The target was a transcription factor of the ArsR/SmtB family from Micrococcaceae, or possibly one domain of it. Its site was a largely helical surface bordered by loops and a strand, and the binder was a 115-residue nanobody. All structures were computed, and the effect of each substitution was inferred from how a model rated the interface, with nothing measured.

Target sequence: MVSPIRIVQTWPQEVDMALSAFGNPARLEVLCFLHDHGPSYFGNILEGVGSSPSSLARTLKFLEQDLGVITGDVPLGERKGRAPRYSLNEDKVRKAINGLRTRLLD

Starting nanobody: QVQLQESGGGLVQPGGSLRLSCAASGSLPSDSFMGWYRQPPGKQREWVATIDDEGTAFYADSVKGRFAISRDNAKNTVYLQMNDLKPEDTAVYYCNAADDDGESWGQGTQVTVSS

The two are predicted to dock like this:
Amino acid sequence: MVSPIRIVQTWPQEVDMALSAFGNPARLEVLCFLHDHGPSYFGNILEGVGSSPSSLARTLKFLEQDLGVITGDVPLGERKGRAPRYSLNEDKVRKAINGLRTRLLD
Amino acid sequence: QVQLQESGGGLVQPGGSLRLSCAASGSLPSDSFMGWYRQPPGKQREWVATIDDEGTAFYADSVKGRFAISRDNAKNTVYLQMNDLKPEDTAVYYCNAADDDGESWGQGTQVTVSS
């Protein structure tokens, strides 16, 4: 069965960020964990969410490197010997939420 | 379909080192994450380490600082350097490759740490 071709609607940047970050339960779960617990190491997040280690690693990479809605406190090139703590980027999350509010209500 | 084959297991004394290898054959997606799990005698399989497609490594607390995961993308091979081995590291070690569609597993290689 061949799926029909979808015409993808172009969204404002902040709405795209919100869809990518909040529209995926595993991603939202990580964001909520970091809100609730503050800066956390990978192992702490893994114990608090339902993802497998490889799924969590993929989620963290996407949230940090593609969206910037979380940040690690060790530069990317320096992580072979130093594990980062991940933190919520409140400013980026706020911008994504505001993008949704504007598109839907204003 | 990916086929995974581990090697490098064996018997080693406490404090010793081993290097495990896992070669992937078949169609391994370029964005696959690779990793190691282990199953100690009488216990459930537990996660050890994961390495993403760009070489960023993640470790379980029990092995952090003693084990180092690495990969050679040209050879489609992942490695686990195990140093300062302890009796509790005794397990069958399984290689894993994961993408959005699912996971593939190797047959496992035995590591025994004993006097």
């Amino acid at each position: 069965m061949v799926s029909p071709i979808r015409i993808v609607q172009t969204w404002p940047q902040e709405v795209d960020m919100a869809l990518s970050a909040f529209g995926n339960p595993a991603r939202l779960e990580v964001l909520c964990f970091l809100h609730d617990h503050g800066p956390s190491y990978f192992g702490n997040i893994l114990e608090g969410v339902g993802s497998s280690p490889s799924s969590l690693a993929r989620t963290l990479k996407f949230l940090e490197q593609d969206l910037g809605v979380i940040t690690g406190d060790v530069p990317l090139g320096e992580r072979k010997g130093r594990a980062p703590r991940y933190s919520l980027n409140e400013d980026k999350v706020r911008k994504a939420i505001n993008g949704l509010r504007t598109r839907l209500l204003d | 379909q990916v086929q995974l084959q581990e090697s490098g297991g064996g018997l080693v004394q406490p404090g010793g080192s081993l290097r495990l290898s896992c070669a992937a054959s078949g169609s391994l997606p370029s964005d696959s994450f690779m990793g190691w799990y282990r199953q100690p005698p009488g216990k459930q399989r537990e996660w050890v380490a994961t390495i993403d497609d760009e070489g960023t490594a993640f470790y379980a607390d029990s092995v952090k600082g003693r084990f180092a995961i690495s990969r050679d993308n040209a050879k489609n091979t992942v490695y686990l350097q195990m140093n300062d081995l302890k009796p509790e590291d005794t397990a069958v070690y399984y290689c894993n490759a994961a993408d959005d569609d699912g996971e593939s597993w190797g047959q496992g290689t035995q590591v025994t740490v004993s006097s």

Residues are numbered sequentially along each chain, without an antibody scheme. At the start, the nanobody's Trp47 lay against the target's Phe42, Leu46 and Pro53. Its Asp53 and Glu54 formed salt bridges with the target's Lys61, and its Asp100 with the target's Arg58. Each design changed one nanobody residue in the template, meaning the best design so far.

The first design, p.Phe58Thr in CDR2, sharply reduced predicted binding. The phenylalanine had rested against the target's Phe42 and Ala57, a nonpolar patch well suited to an aromatic ring. With the small, polar threonine, the nanobody could not be placed with confidence.

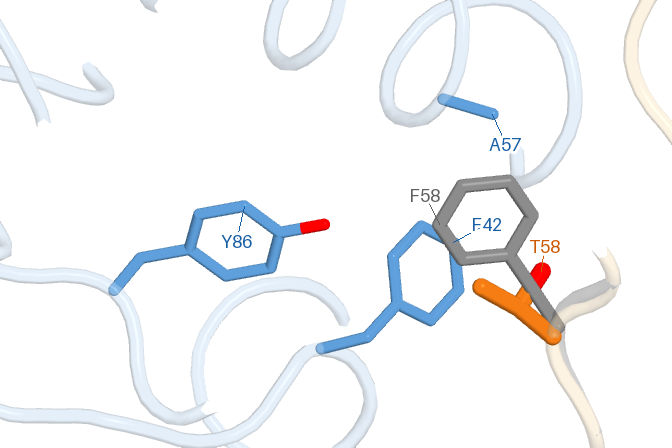
The p.Phe58Thr variant laid onto the template's pose, with the old side chain in gray, the new one in orange and the target's Phe42, Ala57 and Tyr86 in blue. The close-ups each come from a single predicted structure, whose polar contacts are dashed; the discussion ignores those that don't recur across predictions.

With p.Ala98Leu in CDR3, predicted binding was essentially unchanged, and the template stayed. Alanine had hydrogen-bonded through its backbone to the target's Arg58, whereas leucine leaned on Ser54, Ser55 and Arg58. The nanobody's Asp99 gained a backbone bond to that arginine and Asp31 lost one, so the changes may have cancelled out.

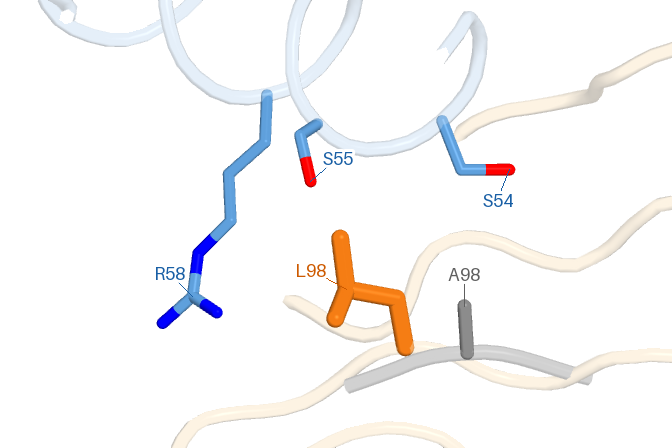
Position 98 in p.Ala98Leu, with the target's Ser54, Ser55 and Arg58.

In CDR1, p.Ser32Tyr came out about level in the prediction and was not kept. Serine had only grazed the target's Arg58, and the much larger tyrosine found no lasting partner.

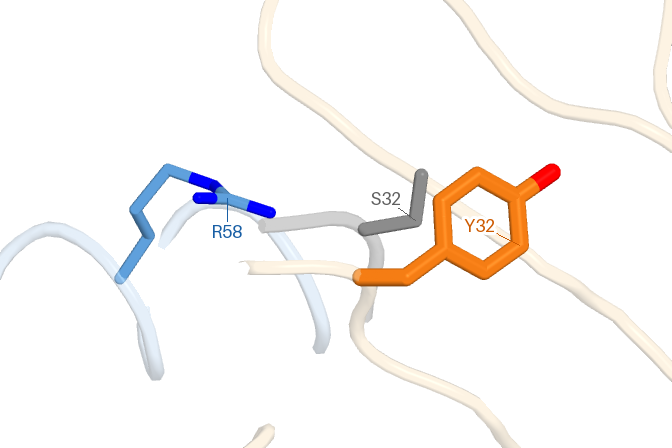
The p.Ser32Tyr substitution beside the target's Arg58.

The p.Phe58Asp design fell far behind in the prediction. It put a charge where the ring had covered the target's Phe42 and Ala57, and no reliable pose emerged. Burying a carboxylate against nonpolar groups is usually costly.

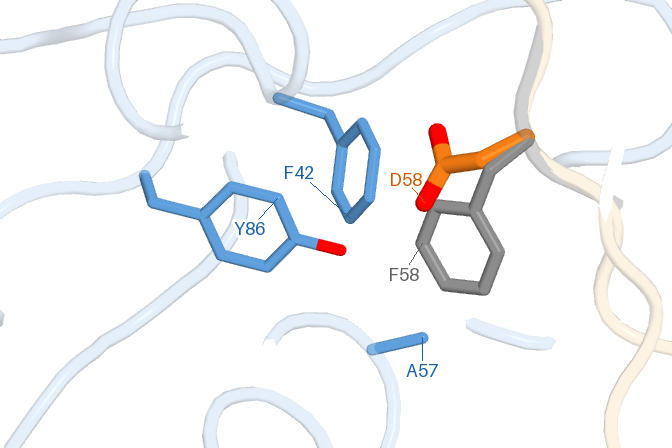
The p.Phe58Asp variant overlaid on the template's pose, near the target's Phe42, Ala57 and Tyr86.

Predicted binding improved greatly with p.Phe33Pro in CDR1, which became the template. Proline kept phenylalanine's contacts with the target's Ala57 and Arg58 and added Ser54. The nanobody's Ser32 and Glu103 gained hydrogen bonds to the target's Arg58 and Ser52, respectively, while Asp31 and Ala98 lost their backbone bonds to the arginine. A compact, rigid ring may have seated the loop better against the helix.

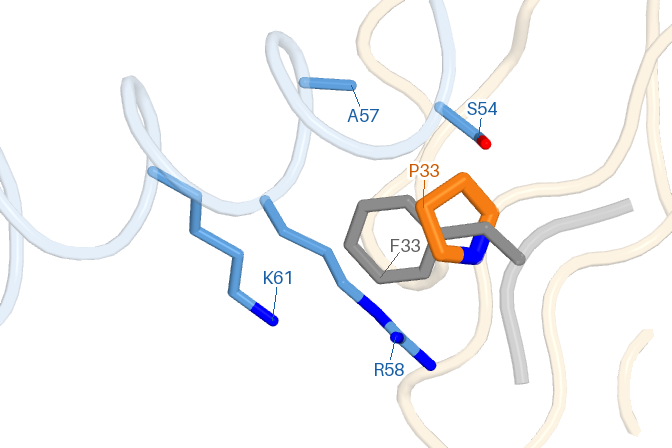
Position 33 in p.Phe33Pro, facing the target's Ser54, Ala57, Arg58 and Lys61.

Next door, p.Ser32Thr reduced predicted binding. Serine's hydrogen bond to the target's Arg58 dwindled to a glancing contact, and the nanobody's Glu103 let go of the target's Ser52, although Ala98 regained its backbone bond. Threonine also has a hydroxyl, but its extra methyl may have turned that group away.

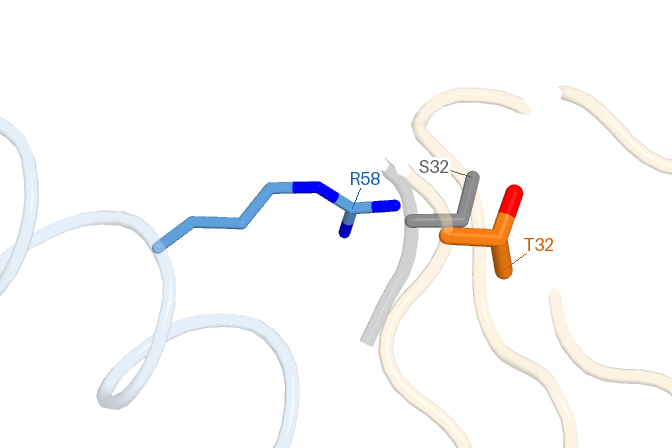
The p.Ser32Thr substitution and the target's Arg58.

In CDR2, p.Thr56Asp came out well behind in the prediction. Threonine had nestled against Arg79 in a target loop. Aspartate might seem a natural partner for arginine, yet it formed no salt bridge and merely brushed Gln65, Leu76 and Arg79.

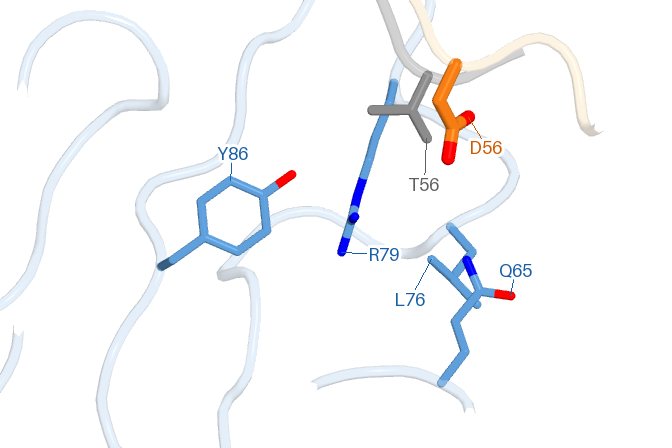
Position 56 in p.Thr56Asp, among the target's Gln65, Leu76, Arg79 and Tyr86.

The p.Pro33Ser substitution cut predicted binding steeply. Serine stayed against the target's Arg58 and hydrogen-bonded to the backbone of Ser54, but gave up proline's contact with Ala57. Elsewhere, the nanobody's Asp31 and Asp100 gained polar links to the arginine, while Ser32 lost its own and Glu54 lost its salt bridge. The new bonds apparently could not replace proline's shape and stiffness.

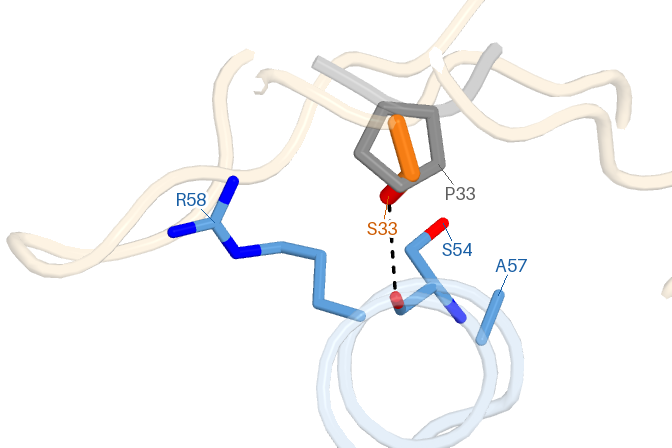
The p.Pro33Ser substitution next to the target's Ser54, Ala57 and Arg58.

Predicted binding was also greatly reduced by p.Phe58Asn. In this template the ring touched the target's Tyr86 as well as Phe42 and Ala57, and asparagine left the pose uncertain. A neutral amide seemed no better suited to the patch than an acid.

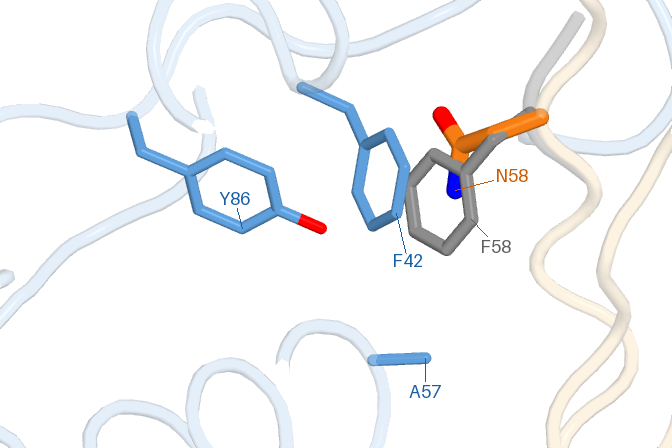
Position 58 in p.Phe58Asn, with the target's Phe42, Ala57 and Tyr86.

The p.Phe58Trp design finished far behind in the prediction. Tryptophan still lay on the target's Phe42 and Ala57 but missed Tyr86, and the nanobody's Ser32 and Glu54 lost contacts. Being aromatic was evidently not enough, perhaps because the larger ring fitted differently.

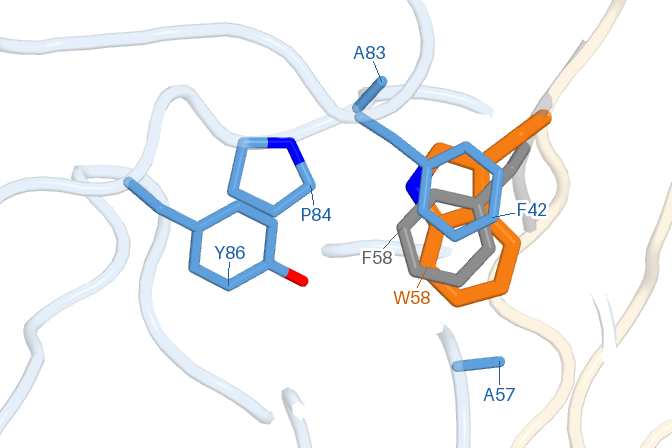
The p.Phe58Trp substitution amid the target's Phe42, Ala57, Ala83, Pro84 and Tyr86.

With p.Asp52Leu in CDR2, predicted binding improved, and this design became the template. Aspartate had hardly reached the target's Lys61, whereas leucine settled against both it and Ala57. Lysine has a long hydrocarbon stem, which probably suited a nonpolar neighbour. The nanobody's Glu54 traded its salt bridge with Lys61 for contact with the target's Gln65, and its Ala57 formed a backbone-to-backbone bond with the target's Arg79. Ala98 also replaced Ser32 in bonding to the target's Arg58.

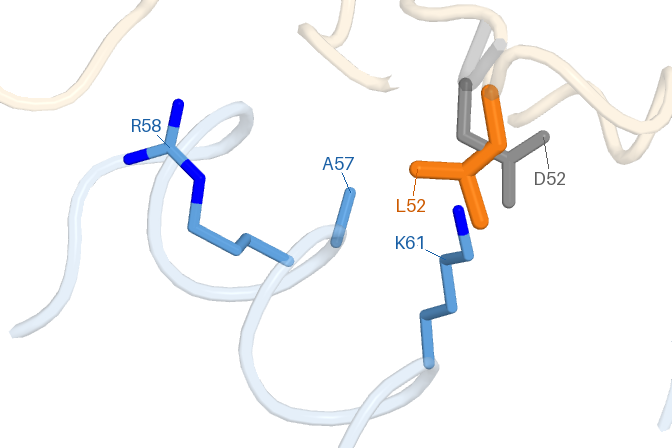
Position 52 in p.Asp52Leu, beside the target's Ala57, Arg58 and Lys61.

At the same position, p.Leu52Tyr strongly reduced predicted binding. Tyrosine kept leucine's contacts with the target's Ala57 and Lys61 and even hydrogen-bonded to their backbone. However, the nanobody lost its hold on the target's Gln65 and its backbone bonds to Arg79 and Arg58. The bulkier ring may have shifted the loops, despite new bonds to the target's Ser54 and Ser55.

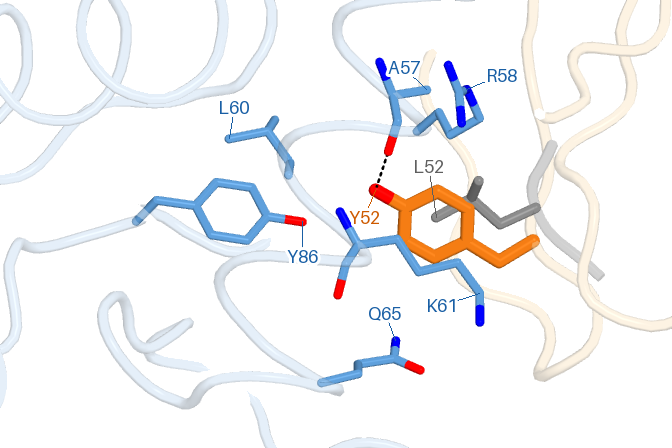
The p.Leu52Tyr substitution with the target's Ala57, Arg58, Leu60, Lys61, Gln65 and Tyr86.

The neighbouring CDR2 substitution p.Asp53Asn came out far behind in the prediction. Aspartate's salt bridge with the target's Lys61 gave way to a faint contact, and the backbone bond to the target's Arg79 disappeared. Because asparagine is nearly the same shape, the missing charge was the likely cause.

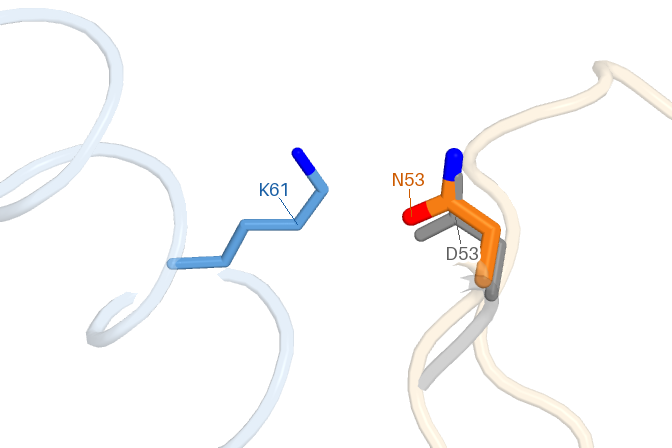
Position 53 in p.Asp53Asn, opposite the target's Lys61.

Predicted binding dropped heavily with p.Phe58Ala. Alanine still touched the target's Phe42 but no longer reached Ala57. The nanobody's Leu52 and Asp53 both parted from the target's Lys61, which paired with Asp31 instead. The ring had seemingly helped position the rest of CDR2.

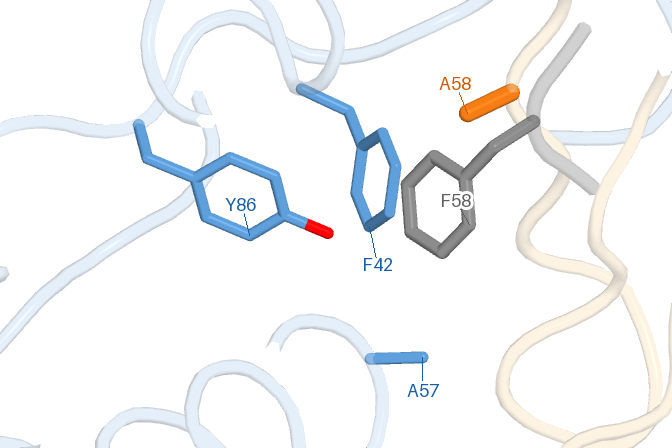
The p.Phe58Ala substitution near the target's Phe42, Ala57 and Tyr86.

For p.Asp53Trp, predicted binding was much reduced. The salt bridge to the target's Lys61 vanished, and tryptophan made no consistent contact in its place. Backbone bonds to the target's Arg79 and Arg58 went too. New contacts between CDR3 and the target's Ser54 apparently did not offset the lost charge.

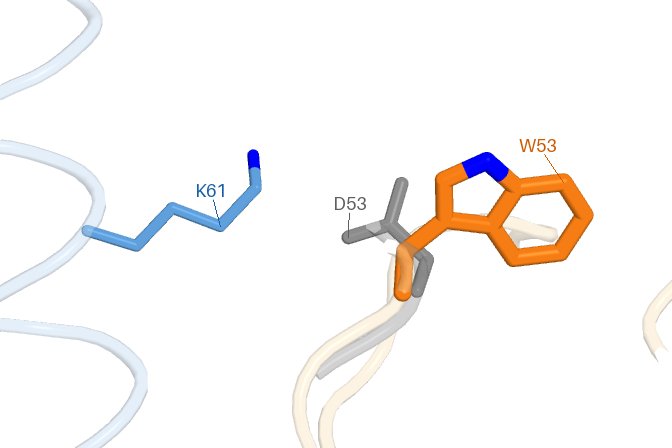
The p.Asp53Trp substitution and the target's Lys61.

The CDR2 substitution p.Thr50Ile came out ahead in the prediction and became the template. Threonine had only skimmed the target's Pro53, Ser54 and Ala57, while isoleucine sat against Pro53. Swapping a hydroxyl for hydrocarbon plausibly made a better match for the proline ring. The nanobody's Tyr37 and Asn96 also gained hydrogen bonds to the target's Ser54, as Glu103 lost its bond there and Ala98 its bond to the target's Arg58.

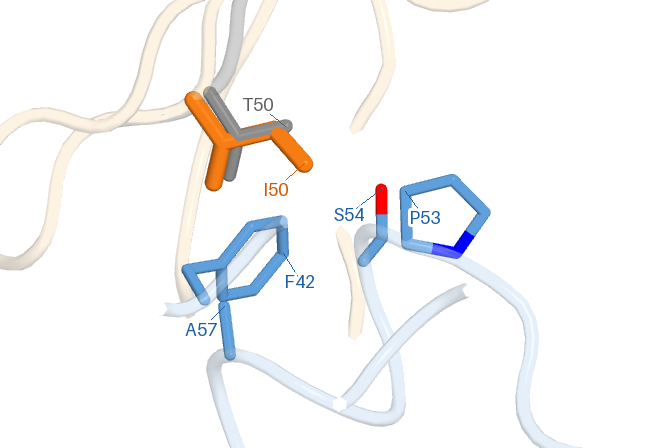
Position 50 in p.Thr50Ile, with the target's Phe42, Pro53, Ser54 and Ala57.

With p.Pro33Arg, predicted binding was reduced. Arginine kept proline's contacts with the target's Ala57 and Arg58 and hydrogen-bonded to Ser54, but brought its positive charge close to that of Arg58. The nanobody's Tyr37 also lost its grip on the target's Pro53 and Ser54. Repulsion and the loss of the rigid ring may both have contributed.

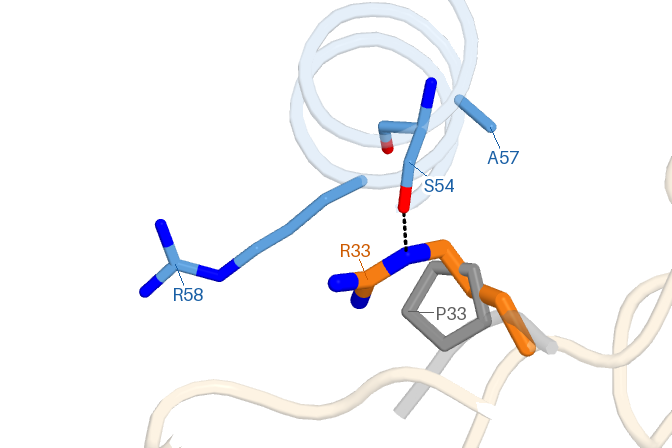
The p.Pro33Arg substitution facing the target's Ser54, Ala57 and Arg58.

The p.Phe58Ile design landed far behind in the prediction. Of the target's Phe42, Ala57 and Tyr86, isoleucine reached only Phe42, and the nanobody's Leu52 slipped off the target's Ala57. A branched nonpolar side chain apparently could not span the patch as the flat ring had.

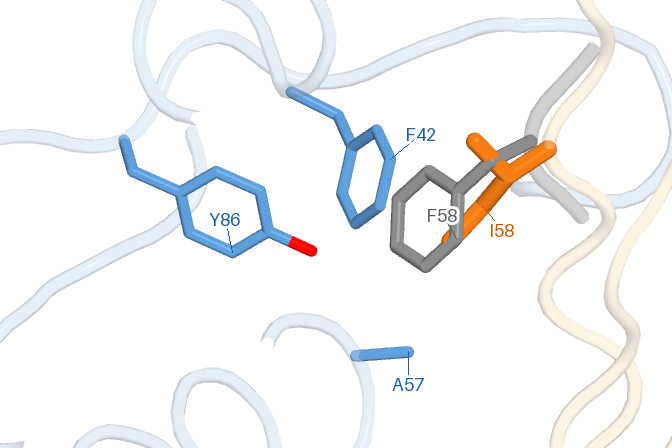
Position 58 in p.Phe58Ile, beside the target's Phe42, Ala57 and Tyr86.

The best design overall therefore combined p.Phe33Pro, p.Asp52Leu and p.Thr50Ile. It came out far ahead of the starting nanobody in the prediction, with a confidently modelled interface.

Final nanobody: QVQLQESGGGLVQPGGSLRLSCAASGSLPSDSPMGWYRQPPGKQREWVAIILDEGTAFYADSVKGRFAISRDNAKNTVYLQMNDLKPEDTAVYYCNAADDDGESWGQGTQVTVSS

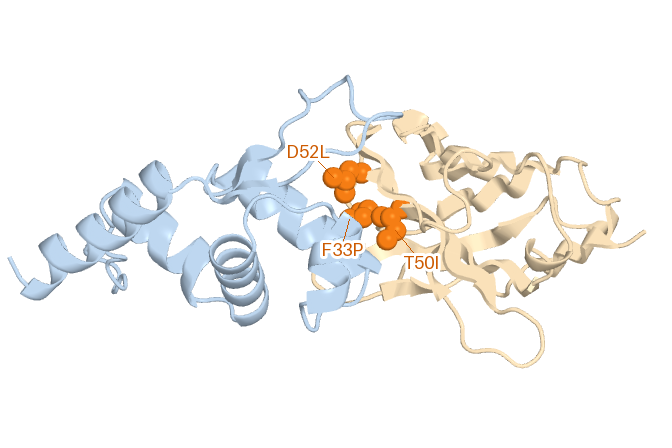
The whole final complex, with the target in pale blue, the nanobody in pale orange and the side chains that differ from the start as orange spheres.

Against this target, the predictions favored closely fitting nonpolar side chains alongside a well-placed negative charge. They preferred phenylalanine at nanobody position 58, across the target's Phe42, Ala57 and Tyr86, over every replacement tried. They also favored proline at 33 against the target's Ala57 and Arg58, isoleucine at 50 against Pro53, and leucine at 52 against Ala57 and Lys61. Position 53 did best with aspartate, paired with the target's Lys61, and position 56 with threonine rather than aspartate against Arg79. The nanobody's Trp47, Tyr37 and Asp100 also supported the modelled interface, though they were never varied.

The predictions argued against losing the charge at nanobody position 53, placing serine or arginine at 33, using threonine at 32, or enlarging the rings and side chains at 58 and 52 to tryptophan and tyrosine, respectively. Extra hydrogen bonds were an unreliable guide, since several designs gained them while predicted binding fell.